The target was the bacterial ribonuclease VapC.

Target sequence: MKHLLDTHVAVWWLTDDRRLTRAHARVLERAERSGTPVGLSAISLWEIAKLVERRRIELDQTIDESLAELEAHPGFAVLPLSARIAVESTRLGARFPSDPVDQIIAATARCHALTLLTVDERIIESGAVAVG

Starting binder sequence: NKRRRNKKALKIFYRIFTFLGNFLRANGSDFSEFSKQFRKLRKLFLKRFGDDEELERIKELLDEIDAEPKNKDIEEIIKLLEELLEAIKELIQ

Modelled complex:
């Protein structure tokens, strides 16, 4: 396992959304062909549920059904929050964005030594986590 | 549109079963983990598409793979997965 997805990249890949960059698509296709799962923070499951609740994304089935499929998807390894990740999320530096979800995702990537797939320029420019 | 939604959902499952085949080829000794994952994914597929008569061949292949993991070697399961993928691909295109 070499990569962690931010929530939007994961949603774009799962829904075949055109917003997924060609560079990220190639990384994900290589992992798929090798039978290597990609990481997803458990906080991203919560974030997806909130986006659906707030009508920011639409699903073709219930959120319960969609998250059950995601947790069963063998291409994803869902990584839980831990005490180590919680502490690390407070140590990302002053330039890292204040969003708690982004902080937990970046700390998860650090603690597991994973490259984060994101398009968020603030995360990329922070230098706090390896980005792809 | 229900037909467009079905094709998108079928593409998701096509990728899932492609991943399982690649996992099995790379980790052939871990047959019990494959069987556990496959059974769960079969249930999710049937829940999503269970009443659709166009999917009868796919449902038969899912049942055959689920029923035979103890009685077949890895090459036989890979053959059935390839048949499953081809059947799904015909409906996506």
């Amino acid at each position: 396992m070499k990569h962690l997805l931010d929530t939007h990249v994961a949603v774009w890949w799962l829904t075949d959304d055109r917003r997924l960059t060609r560079a990220h698509a190639r990384v994900l296709e290589r992992a798929e062909r090798s039978g290597t799962p990609v990481g997803l923070s458990a906080i991203s499951l919560w974030e997806i549920a909130k986006l659906v609740e707030r009508r920011r994304i639409e699903l073709d089935q219930t959120i319960d059904e969609s998250l059950a499929e995601l947790e069963a998807h063998p291409g994803f390894a869902v990584l839980p929050l831990s005490a180590r990740i919680a502490v690390e999320s407070t140590r990302l530096g002053a330039r890292f964005p204040s969003d708690p979800v982004d902080q937990i995702i970046a700390a998860t990537a650090r603690c597991h030594a994973l490259t984060l797939l994101t398009v968020d320029e603030r995360i990329i420019e922070s230098g706090a986590v390896a980005v792809g | 549109n229900k037909r467009r939604r079905n094709k998108k959902a079928l593409k998701i499952f096509y990728r899932i079963f492609t991943f399982l085949g690649n996992f099995l080829r790379a980790n052939g000794s871990d047959f019990s983990e494959f069987s556990k994952q496959f059974r769960k994914l079969r249930k999710l597929f049937l829940k999503r598409f269970g009443d659709d008569e166009e999917l009868e061949r796919i449902k038969e292949l899912l049942d055959e793979i689920d029923a035979e993991p103890k009685n077949k070697d890895i090459e036989e399961i890979i053959k059935l997965l390839e048949e499953l993928l081809e059947a799904i691909k015909e409906l996506i295109q």

All structures and binding effects here were computed rather than measured, and they may be mistaken.

The first step, R48A, was predicted to bind much more weakly than the starting sequence, which remained the working design. Arg48, on the binder's second helix, had formed salt bridges with target Asp60 and Glu69 and rested against Gln61. Alanine has neither the charge nor the reach for this, which probably explains why no reliable bound structure emerged.

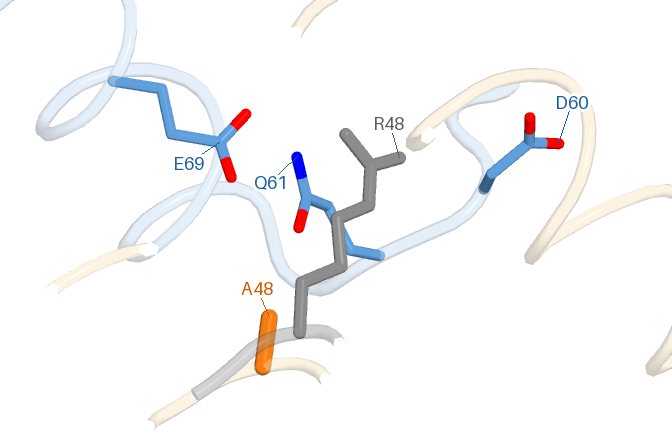
R48A beside target Asp60, Gln61 and Glu69, with the old side chain gray, the new one orange and target residues blue. These views use one predicted model apiece and draw its polar contacts as dashes; only those that persist from model to model count as bonds in the text.

F19I+F23G, both on the first helix, had a negative predicted effect. Binder Phe19 had lain across target Glu32 and two loops, Gly35 to Pro37 and Pro74 to Gly75. Isoleucine reached target Trp13 but let go of the first loop, while position 23 only grazed Gly35 before and after. Lost loop coverage was a plausible cause, though the two mutations came together.

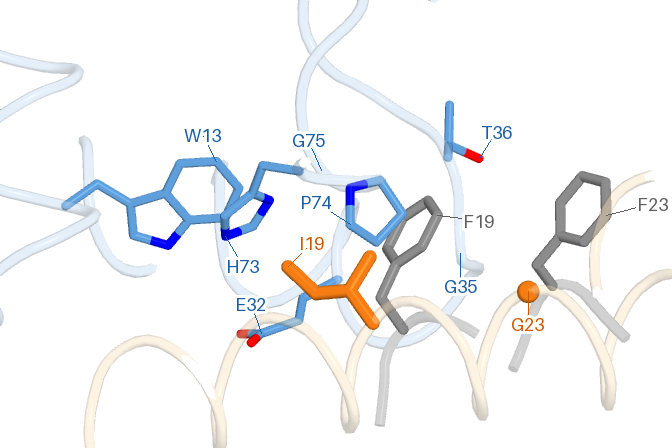
F19I+F23G near target Trp13, Glu32, Gly35 and Pro74.

E68Q left predicted binding about the same and was not kept. This binder loop position made no lasting contact with the target as either glutamate or glutamine.

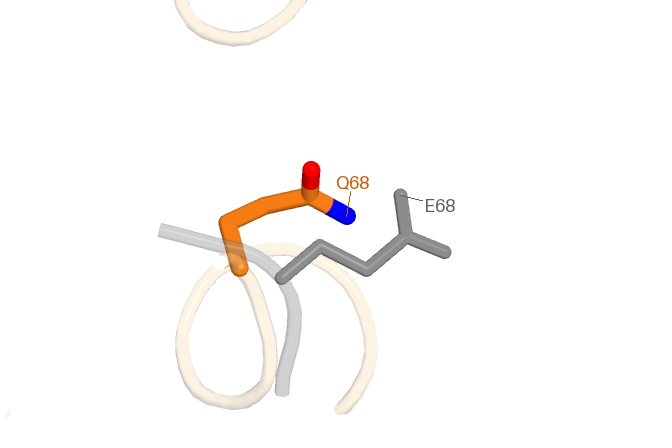
E68Q, with no target residue close enough to draw.

F19I alone was expected to be a much weaker binder. The complex could not be modelled with confidence, suggesting that a short, branched side chain was a poor substitute for the broad ring. The contacts did not explain why the loss had been milder alongside F23G.

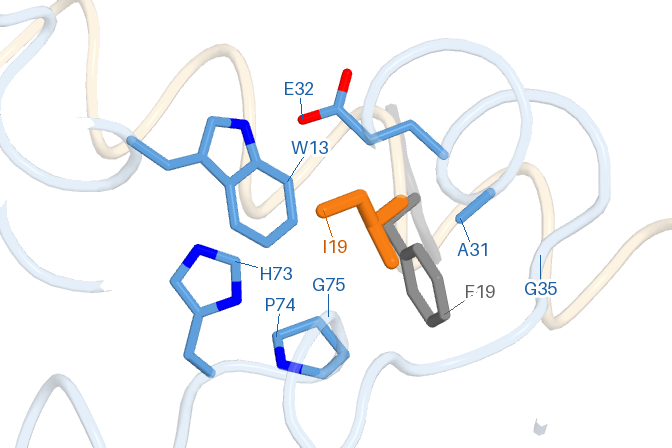
F19I near target Glu32, Gly35, Pro74 and Gly75.

For N22Q, the predicted effect was strongly negative. Asn22, on the binder's first helix, had hydrogen-bonded to the backbone of target Glu32 and leaned on Arg33. Glutamine gave no dependable binding arrangement. It carries the same amide one carbon farther out, so this bond may have depended on exact length.

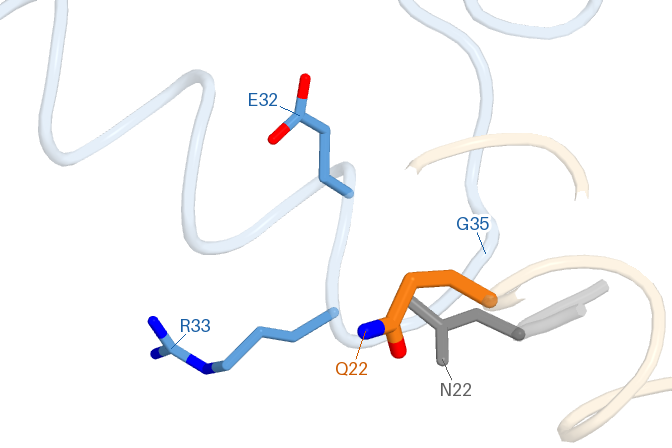
N22Q beside target Glu32, Arg33 and Gly35.

R5K+R48Q was predicted to bind much more weakly, and the binder's placement became uncertain. Arg5, on its first helix, had touched target Asp60. Lysine preserved that residue's charge, but neutral glutamine could not replace the salt bridges of binder Arg48, the likelier cause given the first step.

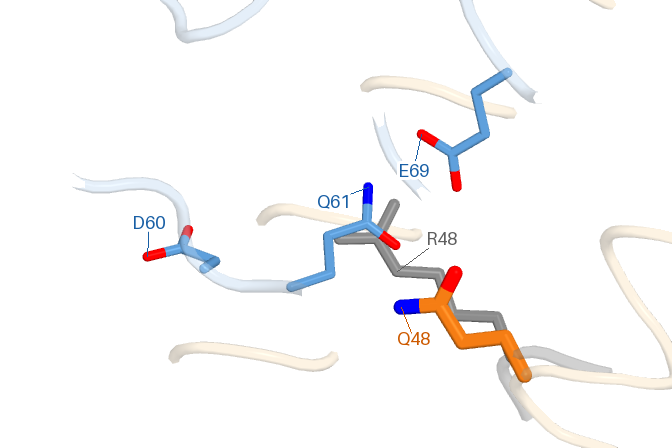
R48Q beside target Asp60, Gln61 and Glu69.

F19I+G28P had a strongly negative predicted effect, again without a trustworthy complex. Gly28 sat in a binder loop with no persistent target contact. Since F19I had done similar damage alone, the proline's role was unclear.

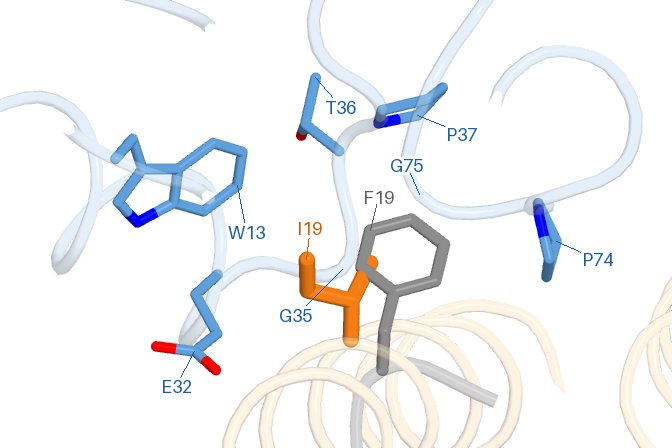
F19I near target Glu32, Gly35, Thr36, Pro37 and Pro74.

I16M+Q37K was predicted to bind more tightly and became the working design. On the binder's first helix, Met16 met target His73 and Pro74, as isoleucine had. On the second, Lys37 only brushed Pro74, like the glutamine before it. Flexible methionine may have fitted the loop better, or the added positive charge may have suited the acidic target surface. The unchanged contacts could not settle which.

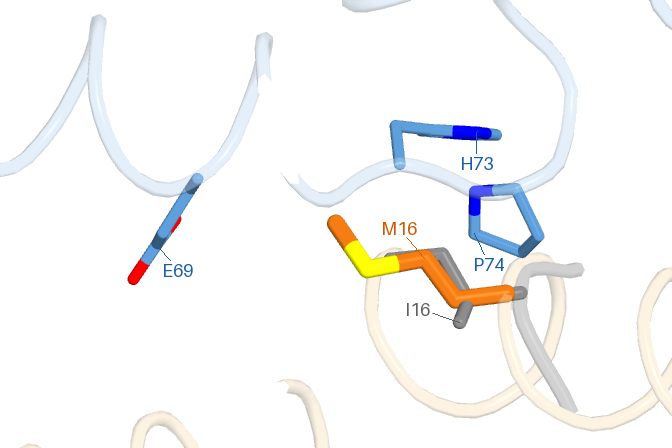
I16M beside target Glu69, His73 and Pro74.

With K8R+F19I, predicted binding stayed level with the new working design, and the pair was dropped. Position 8, on the binder's first helix, had no stable contact either way. Ile19 held target Glu32, Pro74 and Gly75 but gave up Gly35 to Pro37. Why the loss was tolerated here was not evident from the contacts.

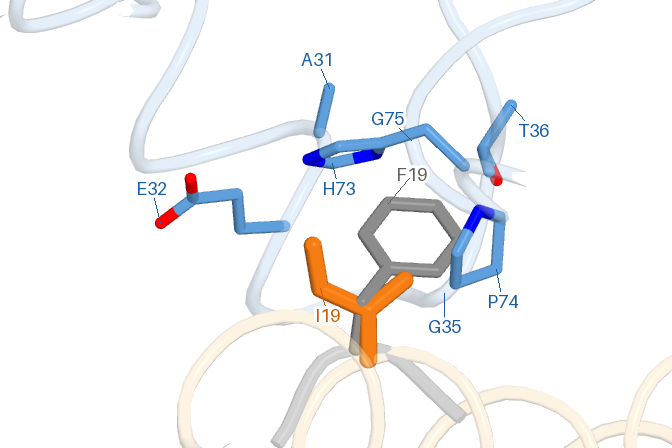
F19I near target Glu32, Gly35, Pro74 and Gly75.

M16Y+F23Q was expected to be a much weaker binder. Binder Tyr16 still met target His73 and Pro74, and binder Gln23 added hydrogen bonds to the backbone of target Gly35 and Pro74. However, the binder's Phe19 traded target Thr36 and Pro37 for Trp13 and His73. Either mutation may have nudged the ring out of place, at a cost the new bonds did not repay.

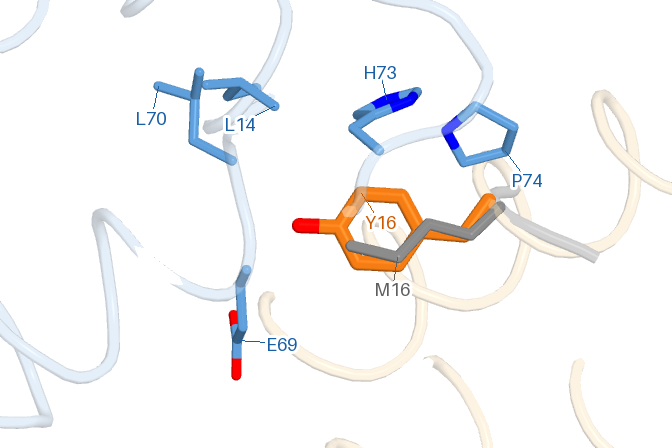
M16Y near target Glu69, His73 and Pro74.

The predicted effect of F19M+K40R was negative. Arg40, on the binder's second helix, settled against target Glu71 and Ala72, where lysine had only skimmed Ala72. Binder Met19 retained target Glu32, Pro74 and Gly75 but lost Gly35 to Pro37, which probably outweighed any gain.

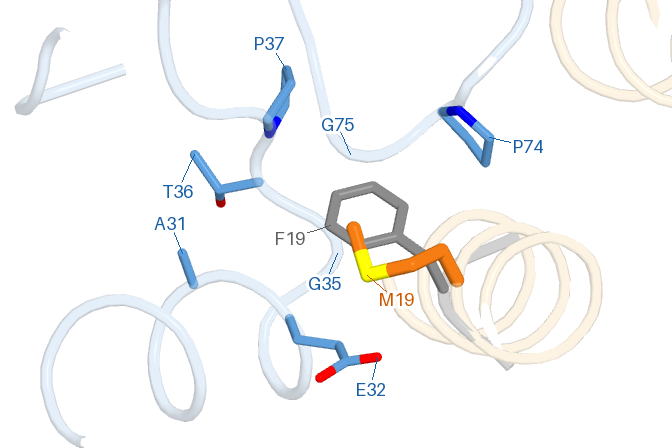
F19M near target Glu32, Gly35, Pro37 and Pro74.

F19L was predicted to bind much more weakly. Of the ring's target partners, leucine kept only Glu32 and Pro74, and binder Asn22 also lost touch with target Arg33. Hydrophobicity alone seemed insufficient here. A flat ring can spread over glycine backbone and proline in a way that leucine cannot.

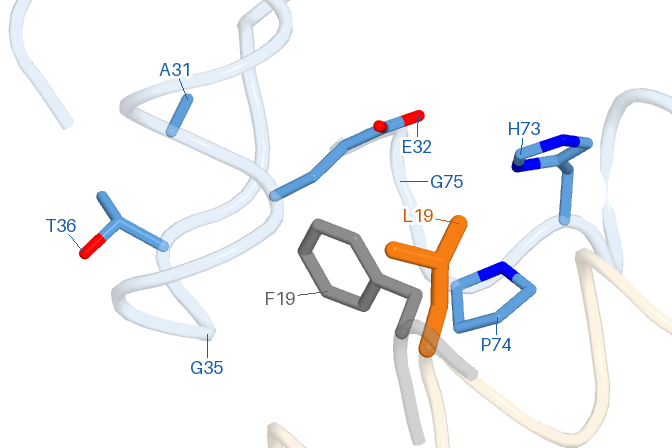
F19L near target Glu32, Gly35, Pro74 and Gly75.

K47F had a negative predicted effect. Lys47, on the binder's second helix, had formed a salt bridge with target Glu65, whereas phenylalanine found no regular partner. Binder Arg48 also lost its bridge to target Asp60. A new hydrogen bond from binder Lys40 to the target's Glu71 backbone apparently did not make up for the lost charge pairing.

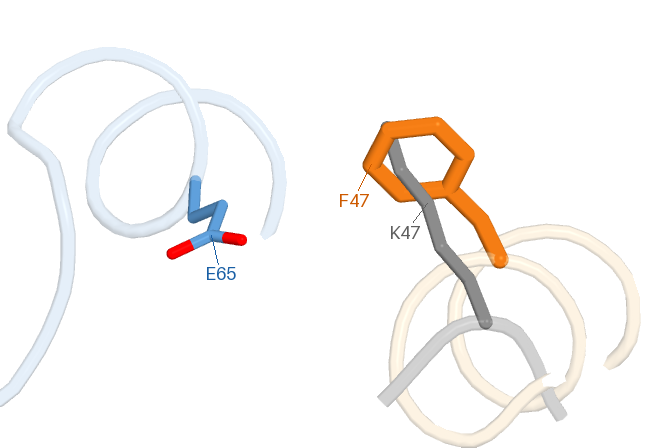
K47F beside target Glu65.

F23A was expected to be a stronger binder and joined the working design. Binder Ala23 sat snugly against target Gly35, which the phenylalanine had hardly reached, and binder Met16 gained contact with target Glu69. The compact, helix-friendly alanine may have let the first helix settle closer.

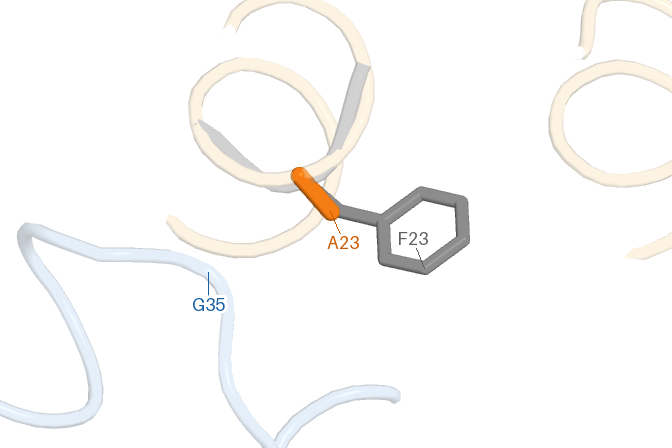
F23A beside target Gly35.

T18R+A23R made no appreciable difference to predicted binding and was not carried forward. Binder Arg23 hydrogen-bonded to the target's Gly35 backbone and reached Pro37. Nearby on the first helix, Arg18 made poorer contact with target Glu32 than threonine had, and Met16 lost target Glu69. Gains and losses may have cancelled.

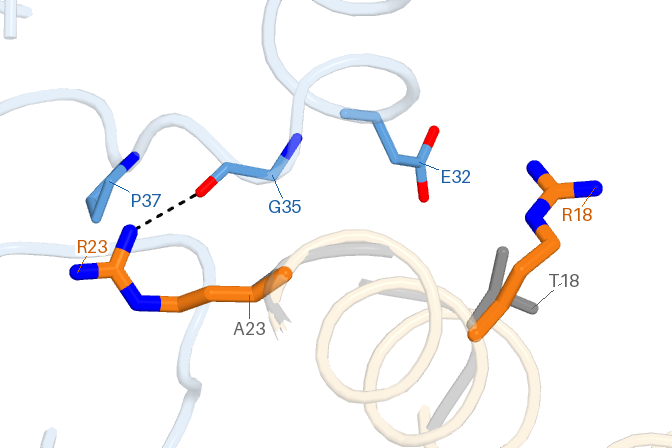
T18R+A23R near target Glu32, Gly35 and Pro37.

The predicted effect of I58A was neutral, and the working design stayed as it was. Neither side chain at this position on the binder's third helix engaged the target consistently.

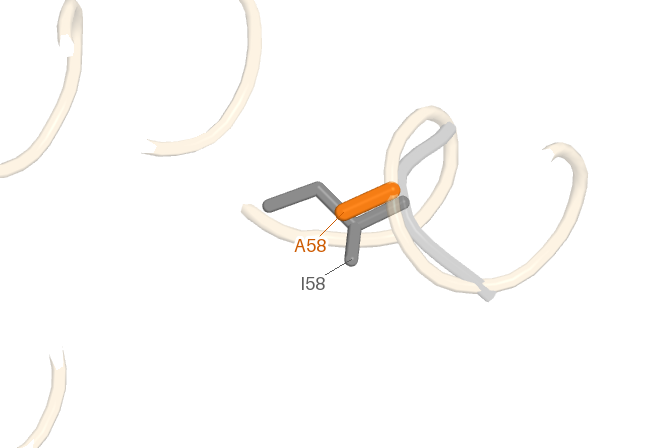
I58A, with no target residue near enough to show.

F13N was predicted to bind more weakly. Phe13, on the binder's first helix, had rested against target Glu69, and asparagine lost that contact. Glutamate has a hydrocarbon stem beneath its charge, which the large ring probably covered better than a short polar side chain could.

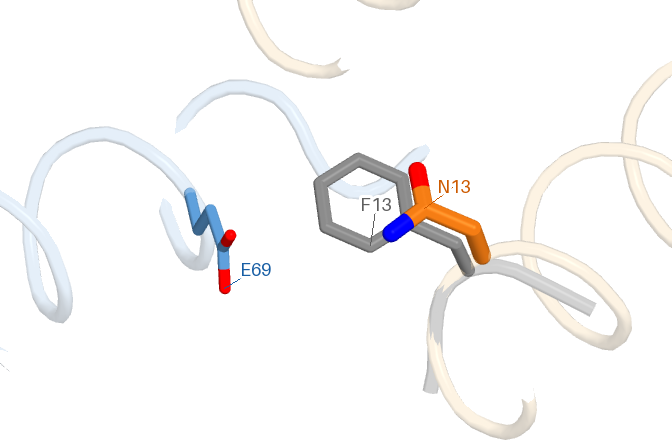
F13N beside target Glu69.

A23H+K40F was expected to be a weaker binder. Binder His23 added a hydrogen bond to the target's Gly35 backbone, and binder Phe40 touched target Ala72 as lysine had. Meanwhile the binder's Phe19 slipped off target Thr36 and Pro37. That shift, also seen with M16Y+F23Q, may explain the loss, though it could not be pinned on either mutation.

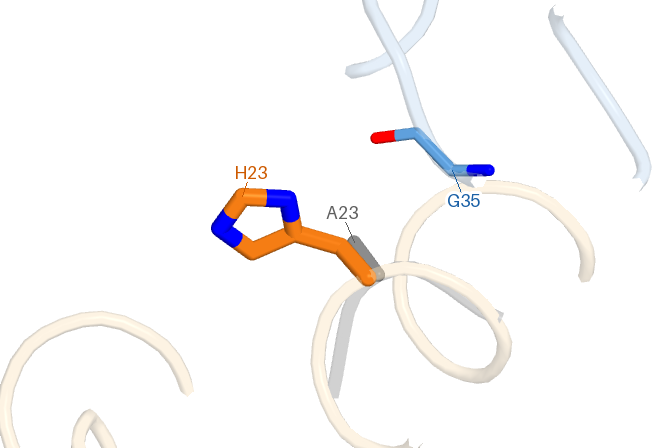
A23H beside target Gly35.

For L44K, the predicted effect was strongly negative. Leu44, on the binder's second helix, had lain against target Glu69, but lysine moved to Ala68 and Ala72 instead of pairing with the acid. Binder Phe13 lost target Glu69, binder Thr18 lost target Glu32, and the salt bridge to target Asp60 passed from binder Arg48 to Lys8. The leucine's nonpolar packing seemed to have helped align the wider interface.

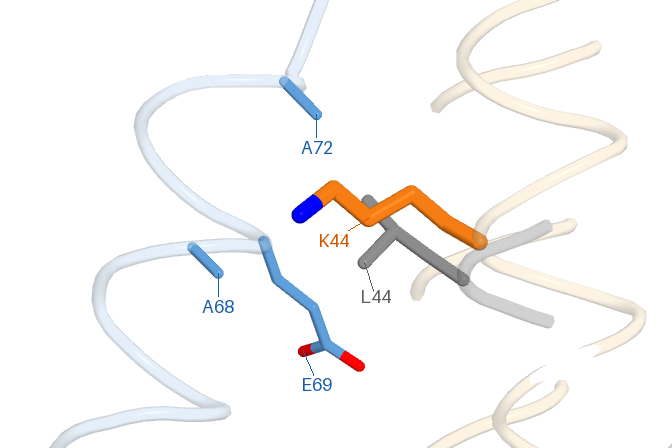
L44K near target Ala68, Glu69 and Ala72.

The best design overall carried I16M+Q37K+F23A. It had a confidently modelled interface and was predicted to bind much more tightly than the start.

Final binder sequence: NKRRRNKKALKIFYRMFTFLGNALRANGSDFSEFSKKFRKLRKLFLKRFGDDEELERIKELLDEIDAEPKNKDIEEIIKLLEELLEAIKELIQ

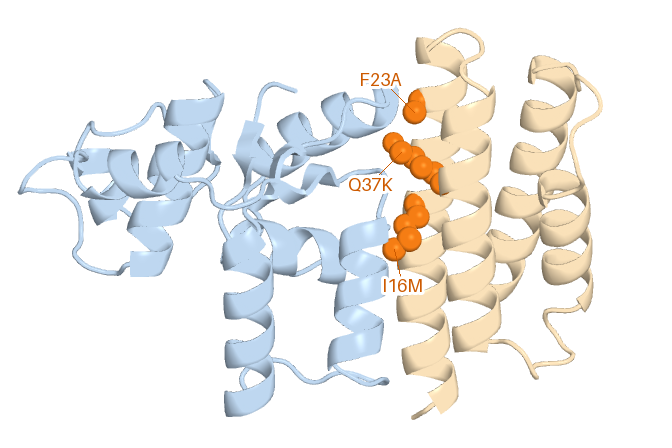
The final complex, with the target pale blue, the binder pale orange and the side chains changed by I16M+Q37K+F23A as orange spheres.

The predictions favored a binder whose first helix covered the target's glycine and proline loops. That meant phenylalanine at position 19, for which isoleucine, leucine and methionine were usually costly substitutes, and asparagine at 22 to reach the backbone of target Glu32. Alanine did well at 23, although arginine was tolerated alongside T18R. Binder Met16 and Lys37 were favored as a pair.

Across the target's acidic patch of Asp60, Glu65 and Glu69, the predictions favored positive charge from binder Arg48 and Lys47, with nonpolar packing from Phe13 and Leu44. They argued against removing those charges, making those packing residues polar, or gaining hydrogen bonds at the expense of Phe19's hold on target Thr36 and Pro37.